Our target is ferredoxin–NADP(+) reductase from the Bacteroidota/Chlorobiota group: MPNLNPERYLRLTLTRRELFTDDVGVLHVEADEPISFTPGQYATLGLAEDDQPRPLLRPYSVIGTPGDTHLEFYLERVDDGQLTSRLWTLQPGATLWMRRKIVGRFVLDTDVQHHVMAATVTGVGPYLSILRTWLDTPTSERRNDRFLLIHGGSYADELGRYRREMAEYATEHNAITYVPTVSRPHEDPSWMGERGRVEDVLRKHWDASGFPLRNTALYTCGHPQMIDKAQGIGARAGLPDDRIHEEKYFVERHTSA

We start from this nanobody, with each chain numbered sequentially: EVQLVESGGGLVQPGGSLRLSCAASGFTVSSYTMGWFRQAPGQEREFVALIFGSGGSTDYEDSAKGRFTISRDNAKNTVYLQMNSLKPEDTGVYFCAAARGIAYFDEAYDYWGQGTQVTVSS

Here is the predicted structure of the unmutated complex.
Amino acid sequence: MPNLNPERYLRLTLTRRELFTDDVGVLHVEADEPISFTPGQYATLGLAEDDQPRPLLRPYSVIGTPGDTHLEFYLERVDDGQLTSRLWTLQPGATLWMRRKIVGRFVLDTDVQHHVMAATVTGVGPYLSILRTWLDTPTSERRNDRFLLIHGGSYADELGRYRREMAEYATEHNAITYVPTVSRPHEDPSWMGERGRVEDVLRKHWDASGFPLRNTALYTCGHPQMIDKAQGIGARAGLPDDRIHEEKYFVERHTSA
Amino acid sequence: EVQLVESGGGLVQPGGSLRLSCAASGFTVSSYTMGWFRQAPGQEREFVALIFGSGGSTDYEDSAKGRFTISRDNAKNTVYLQMNSLKPEDTGVYFCAAARGIAYFDEAYDYWGQGTQVTVSS
């Protein structure tokens, strides 16, 4: 066991690697204690180095519910990345390390009730935590929120189990609308859903939602090109700057096509 | 070979200003998150400021907000930290660093400069 400072680092145990594709998947981890965070925040986690005083860590959106010991991290393997190639070789039971301090400002904007959430592939992570927490709140205590999630990838399998999870939320709850979209549908002939990049279909679904401009926030997380274009759409629609939110994680594999 | 070289440090009185420079070679600064960190003796390196490669958005630690400005000149492949209203608490070695995404902790940065000393003394 590496001799890391326990006031700075928390030990995690890998319980499962859930692969959606060869390069896209989910790490399931278990912490030794309940994890406190605000949904939308990210953790900084990775692997210890034998002869180094500090571990090799990278930021990933926390997928889970505050106070739980089980966390999920949705990520892409990058061939020339220092960390993700090593994560793909781990077996269940392996030890990972996480900075105890969980940070980030990409959280639900509670000054509005309508949330347009744009994401490419792994960028959906913050929204998963927000929705899981919102759904876990008793109905009598739950905010009167509405969510439009537009979730894109080049191929449907990159969206994986989270596509099914989000679709189920949308089926069971009128407050949640989920639009998965595939930008290379000619290379995925079984796909029968929306087609195009997130930024290409965002305005259509936003207009159809009827969300009132003065009570709406836009969230963008994922590929930089999608973020830039989606924010332009929000600005041209008349959203104030303080209602347009962005988060850029380690997005080393692009999903735009 | 990737290299980051900081310059512009020095001795300054409280309330003064300094501009730090970080010249990069071996990669394009606009393709990385570029960050500045500060380390006082006996302390860990602490986040000061960052600028994202895509779009050029910036973020700051709380005490730097309103006093420090991170910027970059893509043509010179150089990142700057303009430090105004300096305080004795700002004293330390300032490091430039590069990461392939959002990174508020030093563990997430791949490349580091040697550092430049900033001393704010009354």

Every structure and outcome here is a computed prediction, with no measured affinity behind it.

When introduced into this binder, methionine in place of Glu107 is predicted to impair binding. The mutation removes a negative charge from CDR3, but neither version docks convincingly, so contacts can't tell us why. The starting design remains our parent sequence, the one we build on.

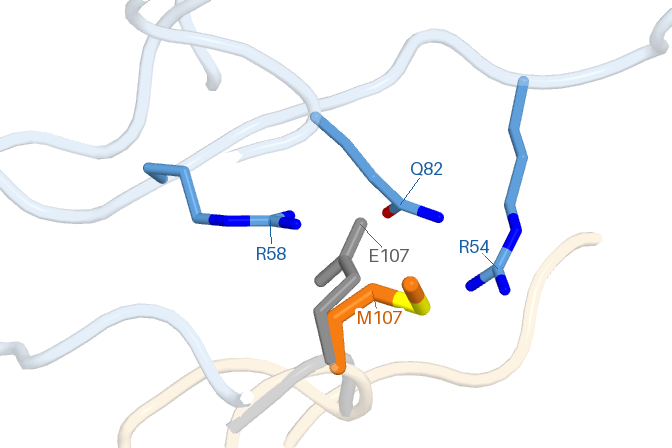
Methionine (orange) in place of Glu107 (gray), with target Arg54, Arg58 and Gln82 (blue) and the old binder laid onto the new pose. Each close-up shows one of several predicted models, with close polar atoms joined by dashes; the description keeps to bonds found in a majority of the models.

Here's my read on arginine in place of Gly55: probably a gain in predicted affinity. The binder now has a credible pose, with this CDR2 arginine resting against target Ile244. Its long side chain may offer a foothold that glycine cannot. We carry Arg55 forward.

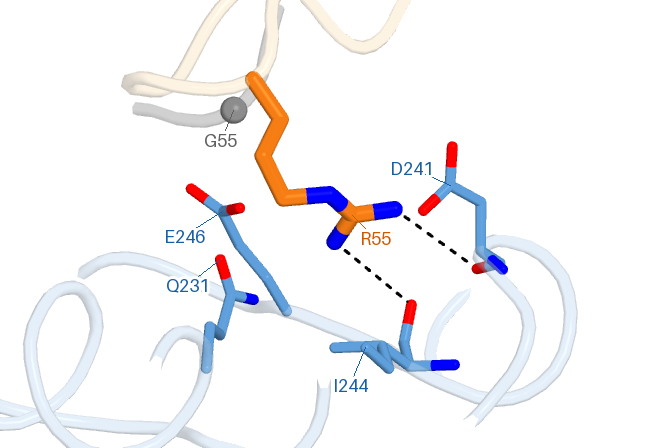
Arginine in place of Gly55, with target Gln231, Asp241, Ile244 and Glu246 and the old binder laid onto the new pose.

According to the structural model, glycine in place of Arg100 leaves binding essentially unaffected. This CDR3 arginine lies against target Val251 but near the like-charged Arg253, whereas glycine only grazes target Tyr249, Phe250 and Val251. Perhaps reduced repulsion and lost packing cancel out. The parent sequence stays.

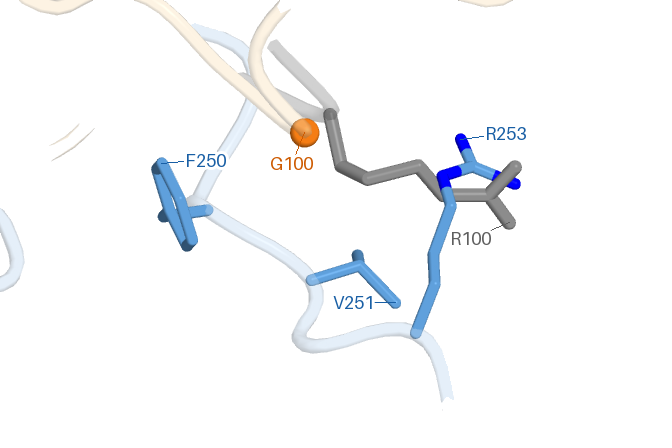
Glycine in place of Arg100, with target Phe250, Val251 and Arg253.

Proline in place of Ala108 yields a binder expected to grip the target far less firmly than the parent sequence. The CDR3 alanine brushes target Leu57, Arg58, Pro59 and Phe250; with proline, the binder has no reliable placement. Proline restricts the backbone and lacks an amide hydrogen, which may distort the loop. We keep alanine.

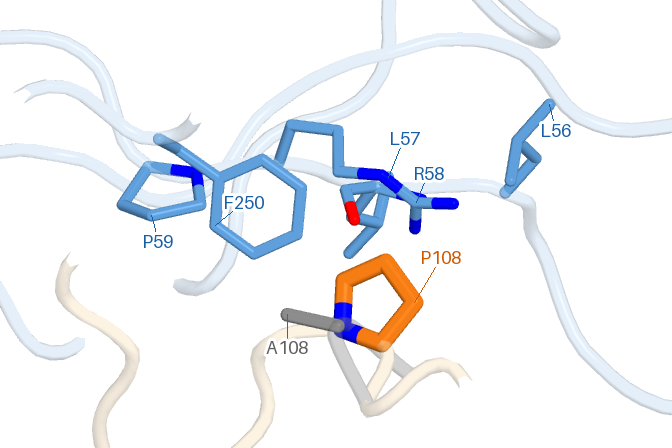
Proline in place of Ala108, laid onto the earlier pose, with target Leu57, Arg58, Pro59 and Phe250.

The variant with tryptophan in place of Thr58 performs on par with the parent sequence in the predictions. Neither side chain at this CDR2 position makes a lasting contact with the target, which plausibly explains the tie. Threonine stays.

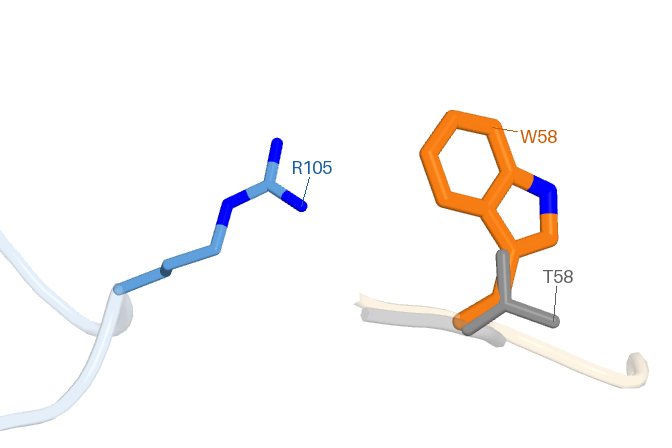
Tryptophan in place of Thr58, with target Arg105.

Introduced into CDR3, serine in place of Ala108 has no appreciable effect on predicted binding. Alanine's light contacts give way to a hydrogen bond with the backbone of target Leu57, and binder Arg100 no longer sits close to target Arg253. Both changes sound helpful, yet they bring no clear gain, so we leave serine behind.

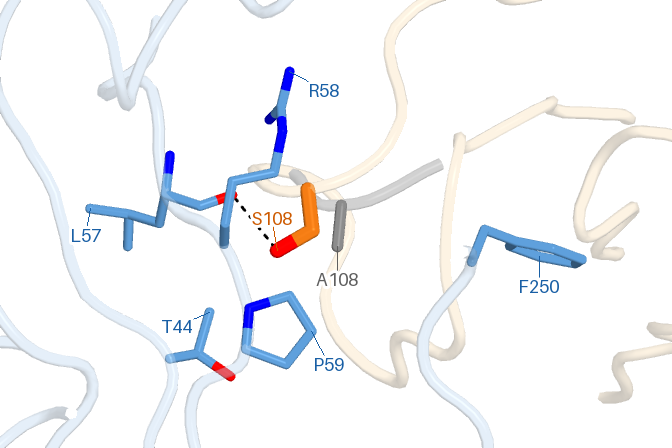
Serine in place of Ala108, with target Leu57, Arg58, Pro59 and Phe250.

My read on phenylalanine in place of Tyr111 is probably no real difference in computed affinity. Neither ring consistently reaches the target from this end of CDR3, so the hydroxyl seems dispensable. The parent sequence is unchanged.

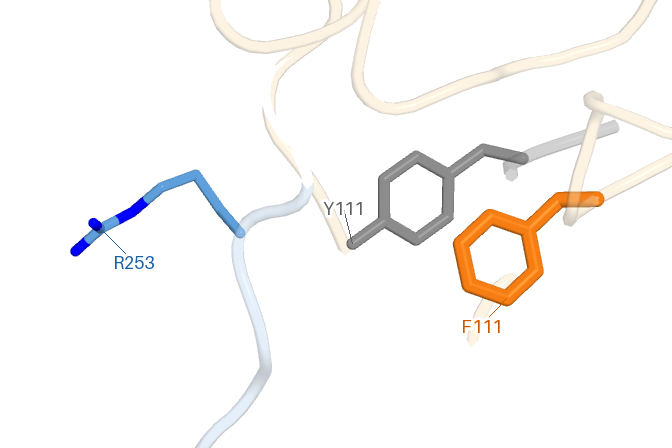
Phenylalanine in place of Tyr111, with target Arg253.

According to the model, tryptophan in place of Phe105 sharply decreases binding. This CDR3 phenylalanine nestles against target Thr44 and Arg99, and with tryptophan the pose becomes uncertain. I suspect the double ring is too bulky for the space. We keep phenylalanine.

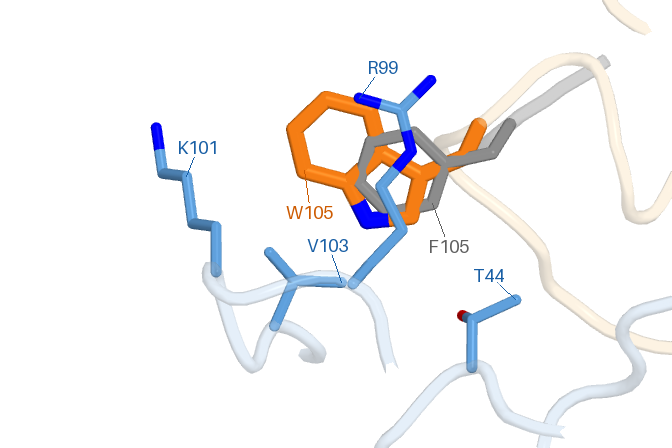
Tryptophan in place of Phe105, with target Thr44, Arg99, Lys101 and Val103.

Glycine in place of Arg100, together with glutamine in place of Tyr104, yields a binder predicted to grip more firmly than the parent sequence. Position 100 trades its packing on target Val251 for a backbone-to-backbone hydrogen bond, and sheds the charge near target Arg253. Also in CDR3, glutamine keeps tyrosine's contact with target Val103 but loses the one with Tyr42. Since glycine alone makes little difference, glutamine appears to help in its company, though we never see glutamine alone. Both join the parent sequence.

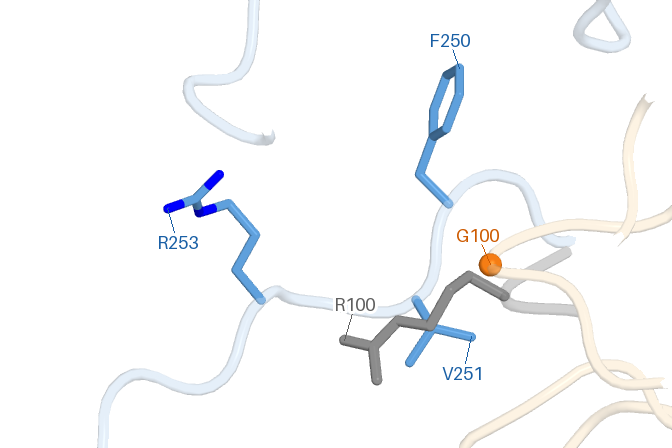
Glycine in place of Arg100 in the paired variant, with target Phe250, Val251 and Arg253.

Against the target, the variant with phenylalanine in place of Glu107 is predicted to perform far worse than the parent sequence. Look at what this glutamate does. It forms salt bridges with target Arg54 and Arg99, hydrogen bonds to Tyr9, leans on Pro55 and Leu57, and makes a backbone hydrogen bond to Arg58. With phenylalanine, no dependable pose emerges, likely because a nonpolar ring cannot satisfy this basic patch. Glutamate stays.

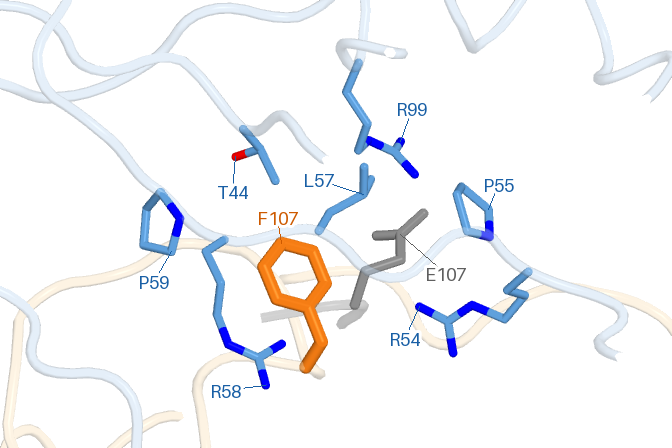
Phenylalanine in place of Glu107, with target Arg54, Pro55, Leu57, Arg58 and Arg99.

When introduced together, tyrosine in place of Gly100 and arginine in place of Gln104 impair modelled binding. Tyrosine lies against target Phe250, but the backbone bond to Val251 is gone, while arginine still touches target Val103. In the framework, binder Glu44 loses its salt bridge with target Arg99, although binder Arg45 also escapes the like charge of target Arg54. We can't assign the loss to either mutation, and we take neither.

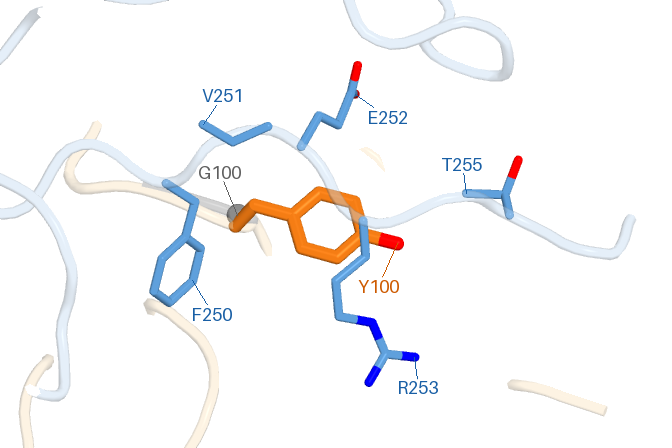
Tyrosine in place of Gly100, with target Phe250, Val251, Glu252 and Arg253.

Here's my read on isoleucine in place of Gly101: probably a large loss in predicted affinity. This CDR3 glycine skims the target from Lys248 to Val251, and isoleucine leaves the binder without a settled pose. A branched side chain may crowd that stretch or prevent a bend the loop needs. We keep glycine.

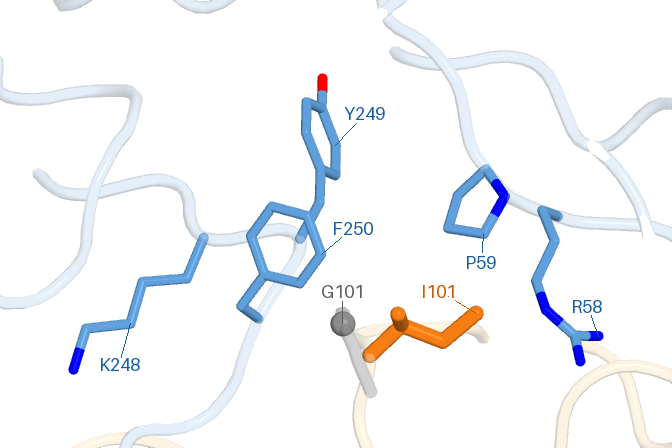
Isoleucine in place of Gly101, with target Arg58, Pro59, Lys248, Tyr249 and Phe250.

According to the structural model, serine in place of Gly100 plus methionine in place of Phe105 leaves binding about the same. Serine still hydrogen bonds to the backbone of target Val251, and flexible methionine covers the same target residues as phenylalanine: Thr44, Arg99, Lys101 and Val103. Binder Asp106 and Glu107 gain salt bridges to target Arg8, while binder Glu44 loses its bridge to target Arg99. It looks like an even trade, and the parent sequence stands.

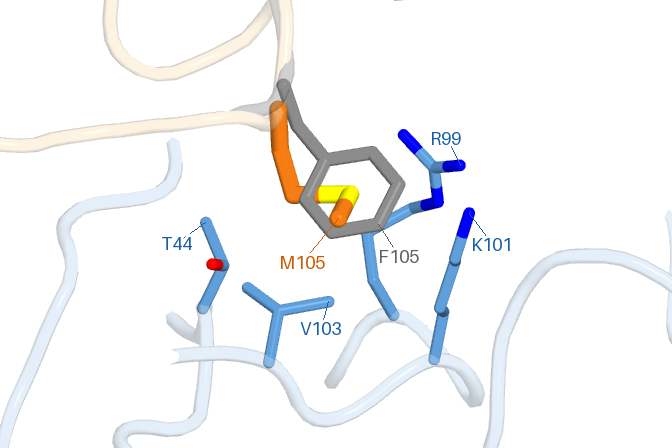
Methionine in place of Phe105, with target Thr44, Arg99, Lys101 and Val103.

Tryptophan in place of Thr33 yields a binder expected to hold the target much less firmly than the parent sequence. This CDR1 threonine has no persistent target contact, yet the variant cannot be docked with confidence. Lost contacts don't explain that, though the large ring might disturb neighbouring loops. Threonine stays.

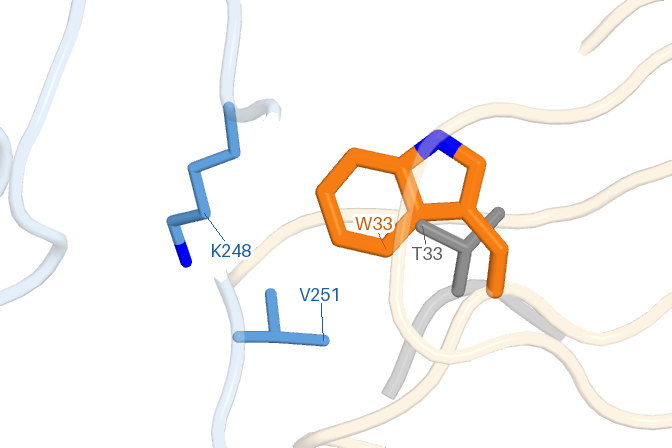
Tryptophan in place of Thr33, with target Lys248 and Val251.

The variant with tryptophan in place of Thr58, now made alongside Gly100 and Gln104, performs better than the parent sequence in the predictions. Where threonine makes no regular contact, tryptophan lies against target Arg105, and binder Ser57 gains a hydrogen bond to target Glu246. Aromatic rings often pair well with arginine. Given the earlier tie for this same mutation, I infer that the CDR3 changes make this contact possible. We carry Trp58 forward.

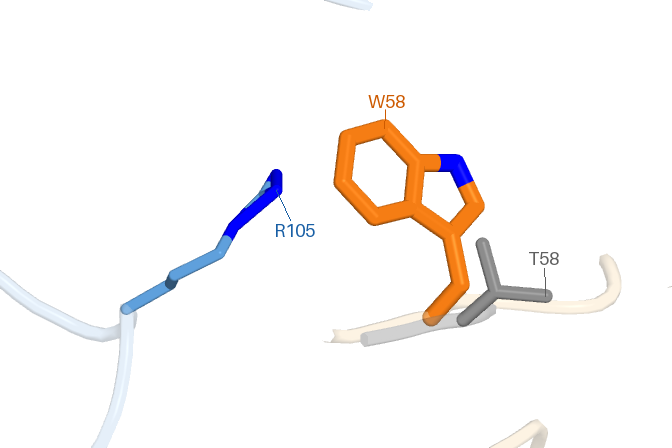
Tryptophan in place of Thr58, shown with target Arg105.

When introduced into CDR2, histidine in place of Gly53 severely impairs predicted binding. Glycine only grazes target Glu246, whereas histidine presses against it and hydrogen bonds to target Asp228. But binder Trp58 loses its contact with target Arg105, so the added bulk may shift the loop at a cost the new contacts cannot repay. We keep glycine.

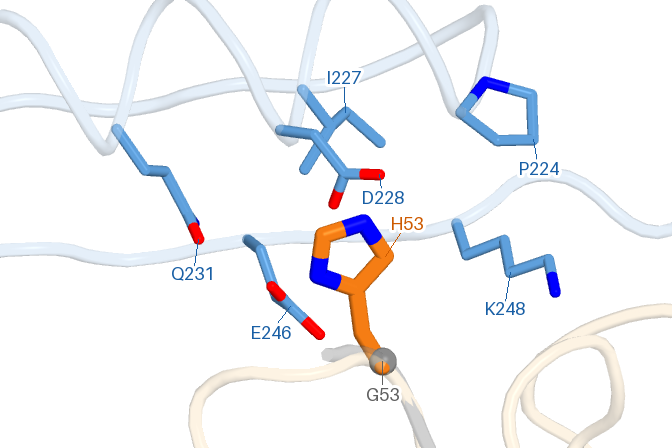
Histidine in place of Gly53, with target Asp228, Gln231, Glu246 and Lys248.

The best design overall therefore carries Arg55, Trp58, Gly100 and Gln104. It has a confidently modelled interface and is predicted to bind far better than the starting nanobody.

Here is its sequence: EVQLVESGGGLVQPGGSLRLSCAASGFTVSSYTMGWFRQAPGQEREFVALIFGSRGSWDYEDSAKGRFTISRDNAKNTVYLQMNSLKPEDTGVYFCAAAGGIAQFDEAYDYWGQGTQVTVSS

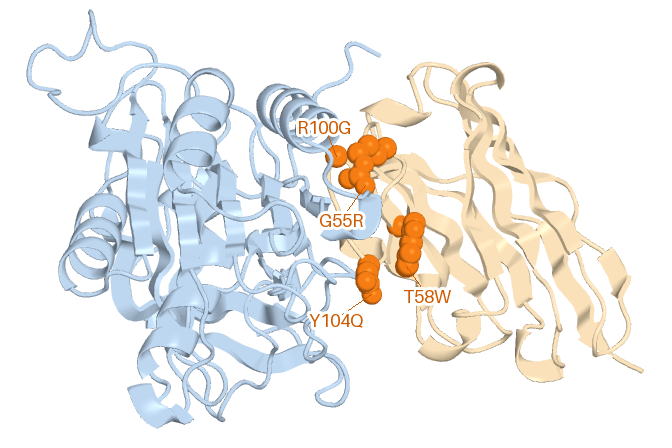
The final complex, with the target pale blue, the binder pale orange and the side chains that differ from the start as orange spheres.

So what does this target want? The predictions favor acidic side chains facing its arginines. Binder Asp106 and Glu107 pair with target Arg54 and Arg99, binder Asp110 with target Arg58, and framework Glu44 with target Arg8 and Arg99. Of these acids, only Glu107 is tested directly, and both nonpolar replacements fare worse. Nearby, position 105 suits a hydrophobic side chain such as phenylalanine, with methionine tolerated alongside Ser100. Glycine at 100 and glutamine at 104 are favored as a pair, meeting the target at the Val251 backbone and at Val103.

In CDR2, the predictions favor arginine at 55, which ends up against target Gln231, and, once that CDR3 pair is present, tryptophan at 58 against target Arg105. Around them, binder Phe52 covers target Glu246 through Lys248, while binder Ser54 and Ser57 hydrogen bond to target Asp228 and Glu246, respectively. CDR1 adds contacts to target Arg253 through Ser31 and Tyr32.

What the predictions disfavor in the binder is bulk at Gly53 or Gly101, tryptophan at 33 or 105, and proline at 108, where small alanine or serine fits.